Researcher: The target is an NlpC/P60 domain-containing protein from Cytophagales, possibly just one domain of it.

Target sequence: MNKYIVALASLTLFLASHHAFAQSKRKRKKQDISLVIQTAQSYTGTPYKYGGTGHSGIDCSSLIQNSFSQAGYAIPRTSKDQSKYGKKVGWNRLKPGDIVFFKFKEKRNKWYHSGLITSVDRDHIYFVHASSSRGVVQSDLYADYYKSRVKTFRRVIK

The binder is a 123-residue nanobody, starting from: ELQLVESGGGLVQAGGSLTVSCAASGFTFGAYAMGWSRQAPGKERELVAMILANGRRKYADTVEGRFTISRDNAKNTLYLQMNSLKPEDTAMYYCVATNGSVTSISAADFDYWGQGTQVTVSG

Folding the sequences together gives this model.
């Protein structure tokens, strides 16, 4: 009798403690994603610069790296390496904080480009990126130009 | 335009305490890592404390256990509480900020600097 009561009470405390831990982890994840997005948006209007890492000019992968660094996540420097980092995500499971990767081809060159998903709804998937022609701007993934060039999606904050 | 304005510096006796403040404006305060850098005459700049945008704090070994960095995002204000002050803590104290990558406690990672507030520790 006493052994079974103690065992049941111990199981109840164990389950309650796991529930509280899971809720705290979800809150931290949501805060981290929000911070990544806010950091990326704080670069809005920054001119594009190949190899650039700051406000005088920034490239696509440095925008992503800086944004995740502010939330405490170290990710690779280049778009190519970033496209292999984290968990692969499909179109139907996109969430804010996911990274989109594009592959462009011009003449003999192939280019990786990246952006940070900021919102996902039925008609639009918005992302922030360092555009070579417009600097740091928001764009719509459903625009044919971007949609047709998507290569993969990655999730860093699981 | 990003602005950082320090205040609260002054003269204090060794073993005493002092709080310096930094009022920040012209940016999304919560999206920046912030810190306190100091420079004494003839010495290199030293980042003594930083607080990441996610709230994680880091300290130089020279001040750990004595200094506490904090931020109030509602007031756009950064603080440094300095306890157990030593003559070696005498320096100009600068508020610093960046939204770039920070990997270690290093003044070189910070793009934006205030004008500074003097802290002088006597005795």
């Amino acid at each position: 009798m006493n052994k079974y009561i103690v065992a049941l009470a111990s199981l109840t405390l164990f389950l309650a403690s796991h529930h509280a831990f899971a809720q705290s982890k979800r809150k931290r994840k949501k805060q981290d994603i929000s911070l990544v997005i806010q950091t990326a948006q704080s670069y809005t209007g920054t001119p594009y610069k190949y190899g650039g890492t700051g406000h005088s000019g920034i490239d696509c992968s440095s925008l992503i790296q800086n944004s995740f660094s502010q939330a405490g996540y170290a990710i690779p420097r280049t778009s190519k390496d970033q496209s292999k980092y984290g968990k692969k995500v499909g179109w139907n499971r996109l969430k804010p904080g996911d990274i989109v990767f594009f592959k462009f081809k011009e003449k003999r060159n192939k280019w990786y480009h990246s952006g940070l998903i900021t919102s996902v709804d039925r008609d639009h998937i918005y992302f922030v990126h360092a555009s070579s022609s417009r600097g740091v701007v928001q764009s719509d993934l459903y625009a044919d130009y971007y949609k047709s060039r998507v290569k993969t999606f990655r999730r860093v904050i699981k | 335009e990003l602005q950082l304005v320090e205040s609260g510096g002054g003269l204090v006796q060794a073993g005493g305490s002092l709080t310096v403040s930094c009022a920040a404006s012209g940016f999304t305060f919560g999206a920046y890592a912030m810190g306190w850098s100091r420079q004494a005459p003839g010495k290199e700049r030293e980042l003594v404390a930083m607080i990441l945008a996610n709230g994680r704090r880091k300290y130089a070994d020279t001040v750990e256990g004595r200094f506490t960095i904090s931020r109030d995002n509602a007031k756009n204000t950064l603080y440094l509480q300095m306890n157990s002050l030593k003559p070696e803590d005498t320096a100009m104290y600068y508020c610093v900020a960046t939204n770039g990558s920070v990997t270690s406690i290093s003044a070189a990672d910070f793009d934006y600097w205030g004008q500074g507030t003097q802290v002088t520790v006597s005795g």

How does it sit on the target?

Modeller: It has no pose that can be trusted. All structures and outcomes here are computed, so read each effect on binding as a prediction, not a measurement. Numbering runs sequentially along each chain, with no antibody scheme. Each variant is made from, and compared with, the best design so far, the incumbent.

Researcher: Take the claim that A53W, in the binder's CDR2, makes a better binder. Do you agree?

Modeller: I disagree; it is predicted to bind worse. A methyl group becomes a bulky indole, but neither design docks reliably, so contacts cannot explain the loss. The start remains the incumbent.

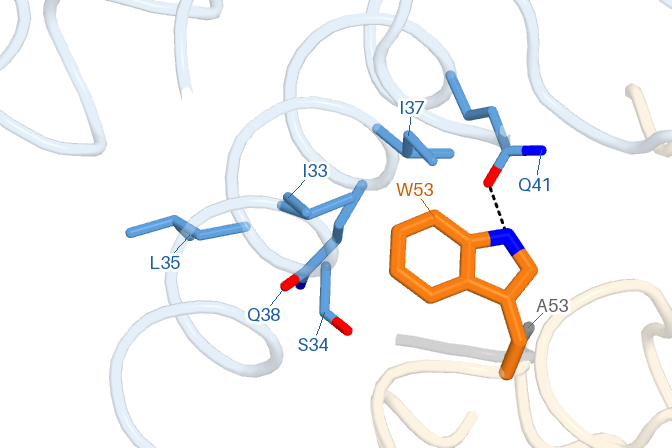
A53W, with the old binder laid onto the new pose, showing the old side chain in gray, the new in orange and target residues including L35, I37 and Q38 in blue. Here and below, any dashes link polar atoms that lie close in one sampled model; only those that persist from model to model count as bonds in the text.

Researcher: Up, down or flat: how does G30W in CDR1 affect binding?

Modeller: Down, in the prediction. Tryptophan adds bulk and restricts a backbone that glycine leaves flexible, though without a settled pose for either design the cause is unclear.

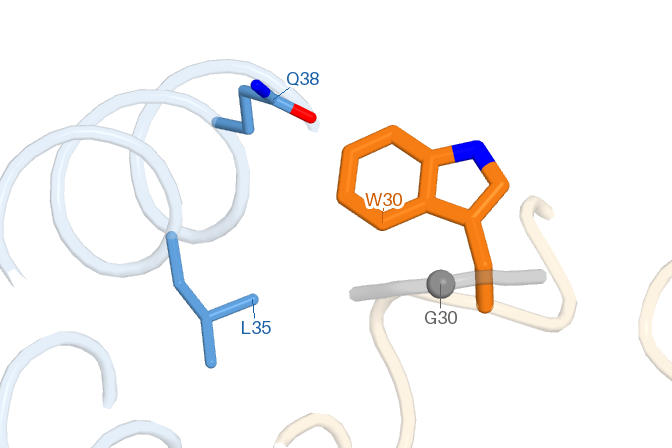
G30W, with target residues L35 and Q38.

Researcher: Does Y32Q, also in CDR1, sacrifice binding strength?

Modeller: Yes, predicted strength falls. An aromatic ring gives way to a flexible amide, and the placement stays too uncertain to tie that to any contact. The binder keeps Y32.

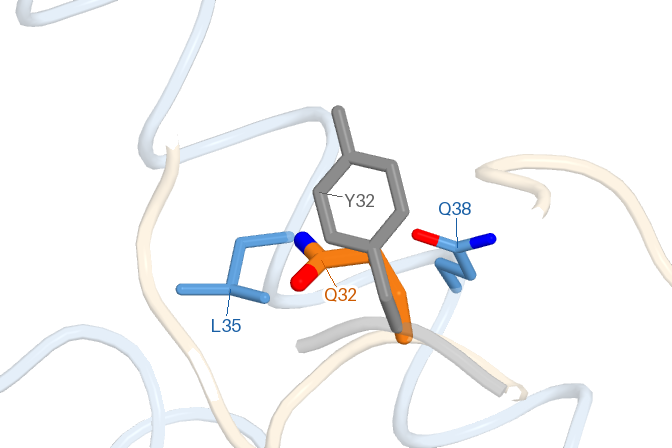
Y32Q near target L35 and Q38, with the old binder laid onto the new pose.

Researcher: Would S101Q in CDR3 hurt the binder's grip?

Modeller: No, it is expected to improve it. Where there was no dependable pose there is now a defined one, with binder Q101 hydrogen bonding to target Q65 and resting against Q65 and S69. Glutamine plausibly reaches a polar helix surface that serine is too short to use. This variant becomes the incumbent.

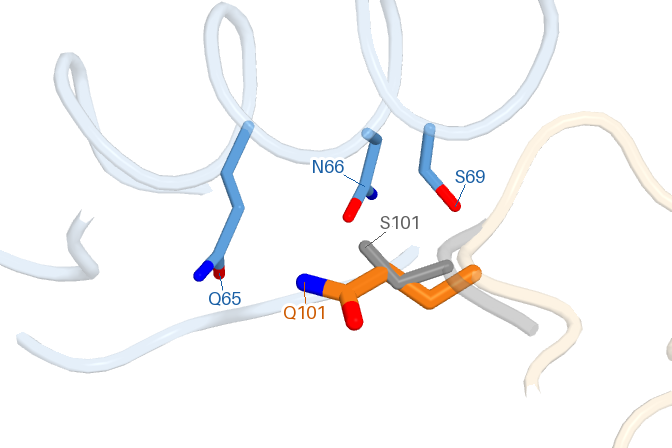
S101Q, with target residues Q65, N66 and S69.

Researcher: Does A33G in CDR1 weaken or strengthen binding?

Modeller: It strengthens predicted binding and is carried forward. With either residue, the binder's backbone here hydrogen bonds to target Q70. Meanwhile, binder Q101 loses its hydrogen bond to target Q65 and its packing against S69. The contacts don't explain the gain, but they suggest that the bond to Q65 is dispensable.

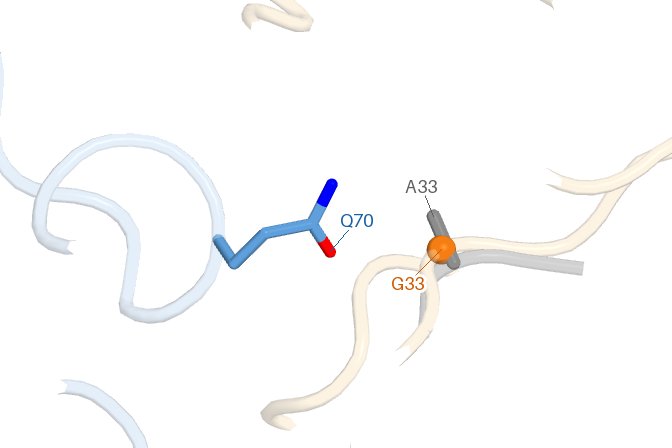
A33G, with target residue Q70.

Researcher: Does N99I in CDR3 tighten or loosen the modelled complex?

Modeller: It loosens the modelled complex greatly. In the incumbent, binder N99 hydrogen bonds through its side chain to target S42, Y43 and H55, adds a backbone bond to Y43, and lies against the rings of Y43 and H55. Isoleucine is similar in size, but its side chain cannot hydrogen bond, which probably explains why the variant has no reliable pose.

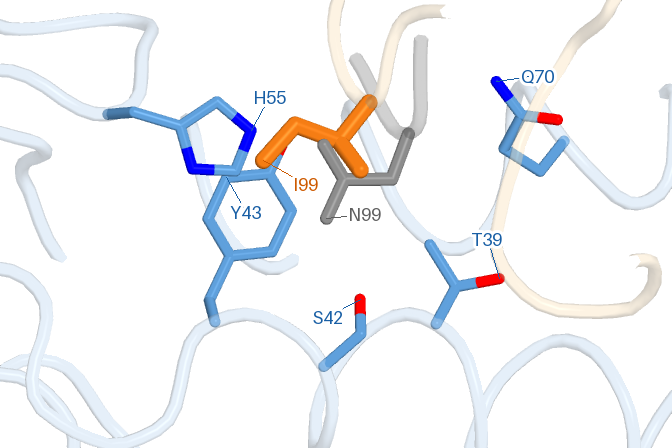
N99I laid onto the earlier pose, with target S42, Y43 and H55.

Researcher: Suppose I claim that N99A binds better than the incumbent. Agree or disagree?

Modeller: Disagree; it is predicted to bind far worse. Alanine removes the amide that bonds to target S42, Y43 and H55, and the docking again becomes uncertain. Such a small residue is unlikely to clash, so missing interactions look like the problem.

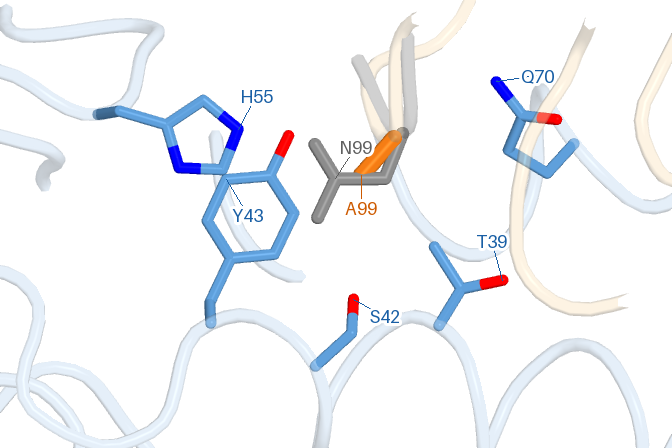
N99A superposed on the earlier pose, beside target S42, Y43 and H55.

Researcher: Is binding up, down or flat with N54Y in CDR2?

Modeller: Sharply down, as computed. Binder N54 sits against target A71 and hydrogen bonds to its backbone, whereas the tyrosine variant cannot be placed with confidence. A short amide suits a close approach to the target's main chain, and a large ring probably cannot fit the same way.

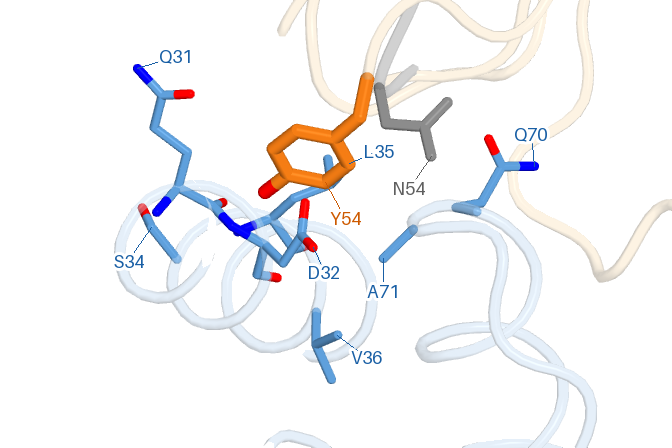
N54Y laid onto the earlier pose, with target residues including D32, L35 and A71.

Researcher: Does L52Y, in the same loop, cost any strength?

Modeller: Yes, predicted binding is weaker. Binder L52 only grazes target S69, Q70 and G72, and tyrosine makes no consistent contact at all. The larger side chain apparently fails to turn that light touch into useful packing, so leucine stays.

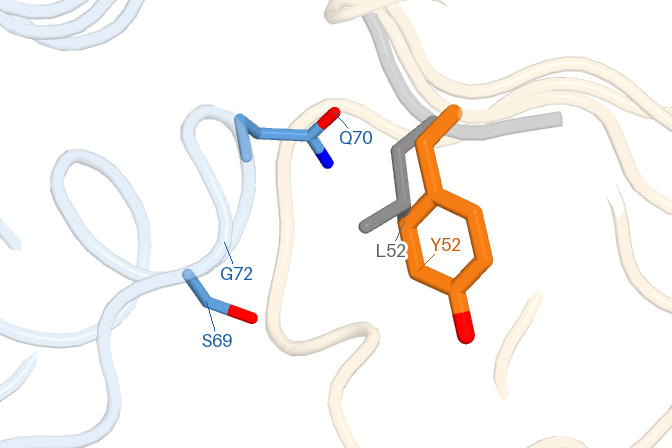
L52Y, with target residues S69, Q70 and G72.

Researcher: Would G100T in CDR3 hurt the hold on the target?

Modeller: Yes, it is expected to weaken it severely. The backbone of binder G100 hydrogen bonds to target Y43 and Q70, and with threonine no convincing pose remains. My inference is that those bonds need a close approach or a backbone shape that a branched side chain prevents.

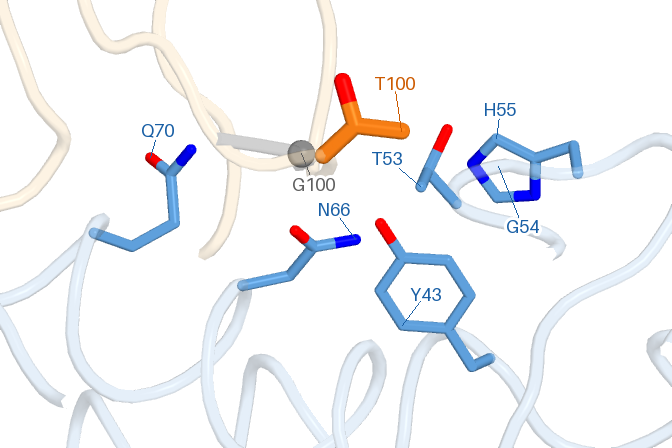
G100T, with target residues including Y43, N66 and Q70.

Researcher: Back at binder position 99, does N99V strengthen or weaken binding?

Modeller: It weakens predicted binding by a wide margin. Valine offers only hydrocarbon where asparagine bonds to target S42, Y43 and H55, and the binder loses its defined placement. As with isoleucine, hydrophobic packing seems no substitute for that polar network.

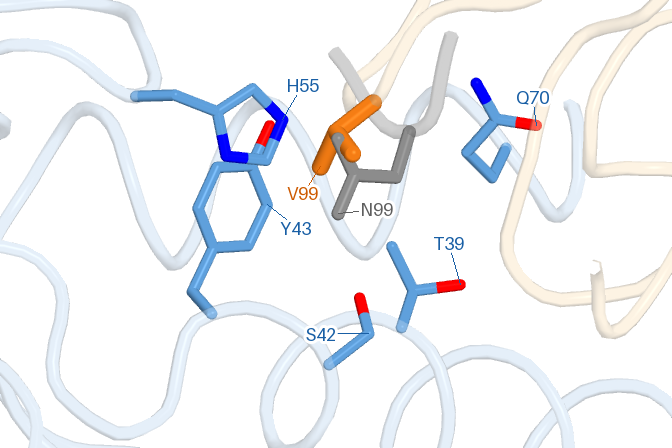
N99V overlaid on the earlier pose, with target S42, Y43 and H55.

Researcher: And N99Q: is the complex tighter or looser?

Modeller: Much looser in the model. Glutamine keeps the amide but carries it one methylene farther out, and no trustworthy pose results. Taken with the other substitutions, this suggests that target S42, Y43 and H55 need both asparagine's chemistry and its reach. The incumbent is still A33G/S101Q.

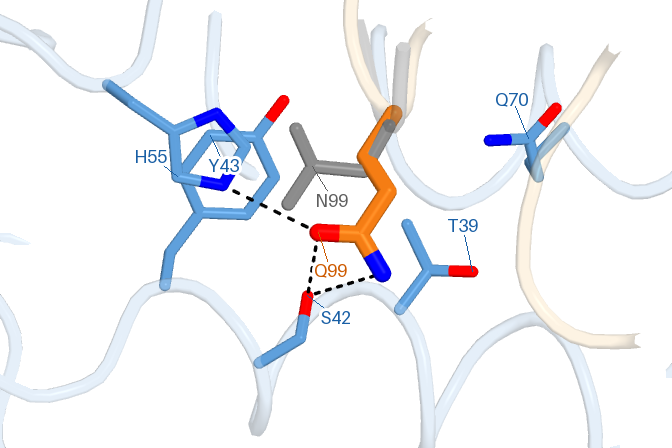
N99Q, with target residues including S42, Y43 and H55.

Researcher: The claim is that A31L in CDR1 beats the incumbent. Do you agree?

Modeller: No, predicted binding is about equal. Both residues lean on target Q38, but leucine lacks alanine's backbone hydrogen bond to target T39. Binder G100 also loses its backbone bond to target Y43, and binder Y112 its packing against target H55. The contacts don't show what offsets those losses. A31 is retained.

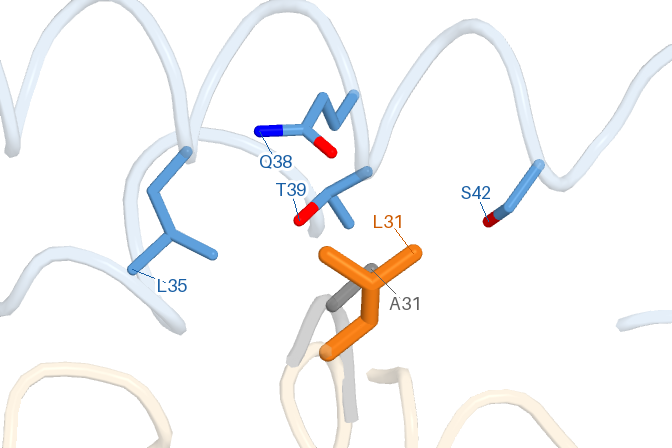
A31L, with target residues L35, Q38, T39 and S42.

Researcher: Up, down or flat for A53G in CDR2?

Modeller: Far up, in the prediction, and it becomes the incumbent. Binder A53 packs against target L35, while glycine just brushes Q31 and L35. The gains appear next door: binder N54 gives up packing against target A71, but picks up a hydrogen bond to D32 and packing against L35. Removing the methyl may let the loop settle better along that helix. Binder R56 also comes near target R28, a pairing of positive charges that seems to be tolerated.

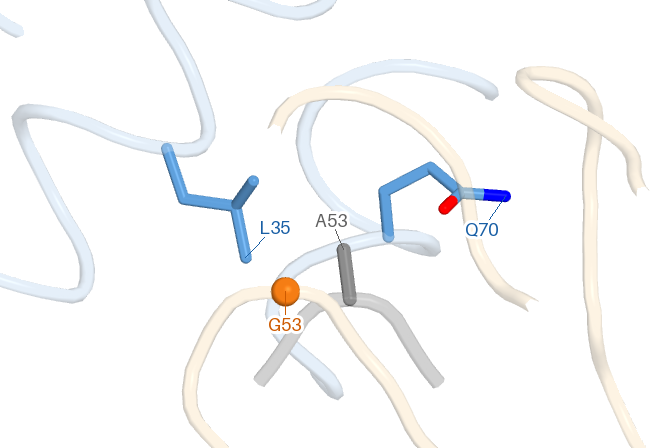
A53G, with target residues L35 and Q70.

Researcher: Does G33A, restoring the original CDR1 residue, sacrifice strength?

Modeller: No, predicted strength is preserved. The backbone hydrogen bond to target Q70 is there either way. Glycine's earlier advantage does not show in this background, so it may depend on the surrounding sequence. The incumbent keeps G33.

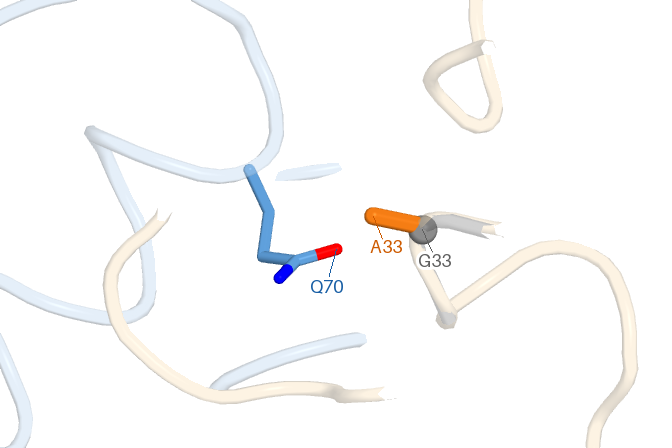
G33A, with target residue Q70.

Researcher: Would I105F in CDR3 hurt the grip?

Modeller: No, binding is expected to hold steady. Neither side chain keeps in contact with the target, which probably explains the indifference. Elsewhere, binder D111 gains packing against target H55, while binder Q101 loses a backbone hydrogen bond to target N66. The mutation is not carried forward.

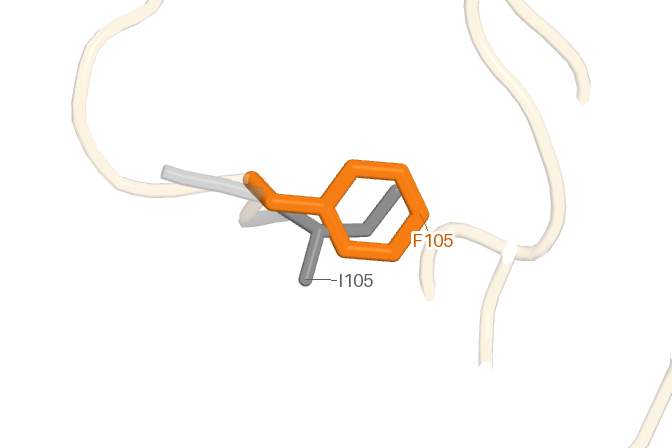
I105F, with no target residue close enough to be drawn.

Researcher: Does V102D in CDR3 weaken or strengthen binding?

Modeller: It greatly weakens predicted binding. Binder V102 lies against target S69 and hydrogen bonds to it through the backbone, while the aspartate variant has no dependable pose. A carboxylate is costly to pull out of water, and it probably gets too little in return against this uncharged residue.

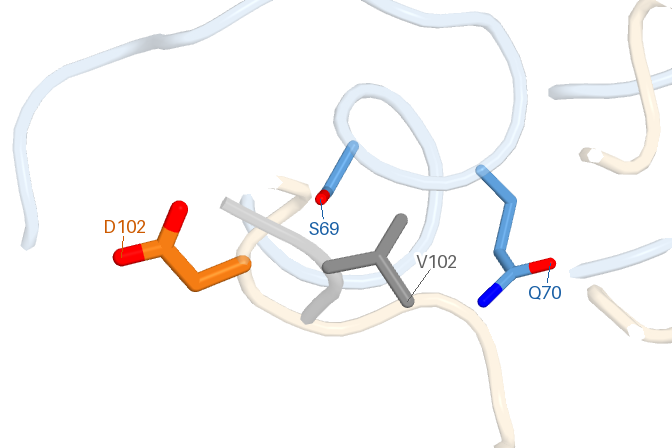
V102D laid onto the earlier pose, with target S69 and Q70.

Researcher: Which design comes out best overall?

Modeller: A33G/A53G/S101Q. It is predicted to bind far better than the start, with a confidently modelled interface.

Its sequence is: ELQLVESGGGLVQAGGSLTVSCAASGFTFGAYGMGWSRQAPGKERELVAMILGNGRRKYADTVEGRFTISRDNAKNTLYLQMNSLKPEDTAMYYCVATNGQVTSISAADFDYWGQGTQVTVSG

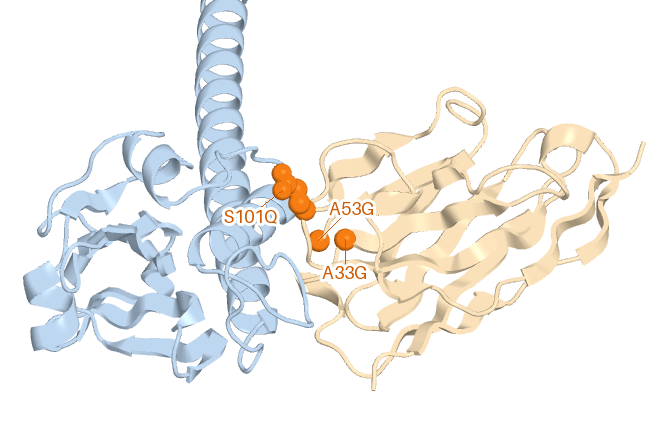
The whole final complex, with the target pale blue, the binder pale orange and the changes A33G/A53G/S101Q as orange spheres.

Researcher: What does this target want from a binder?

Modeller: The predictions favor a close, largely polar fit against its helices, with much of the bonding done by the binder's backbone. In CDR3, they favor asparagine at 99 for target S42, Y43 and H55, and glycine at 100 for backbone bonds to Y43 and Q70. Glutamine at 101 lies along target Q65 and S69 with a backbone bond to N66, and valine at 102 covers S69. Binder T98 bonds to target Q70 and binder Y112 to target H55, though no variant tests those positions.

In CDR2, the predictions favor glycine at 53 beside asparagine at 54, which meets target Q31 and L35 and bonds to D32 and the backbone of A71. Binder R56, also untested, forms a salt bridge with target D32. CDR1 reaches target Q38, T39 and Q70 and allows some latitude: alanine or leucine at 31, and glycine or alanine at 33 once G53 is present.

They disfavor large aromatics at binder positions 30, 52, 53 and 54, and glutamine at 32, although the results at 30, 32 and 53 come from designs with no settled pose. Above all, the predictions argue against replacing N99, or putting tyrosine at 54, threonine at 100 or aspartate at 102.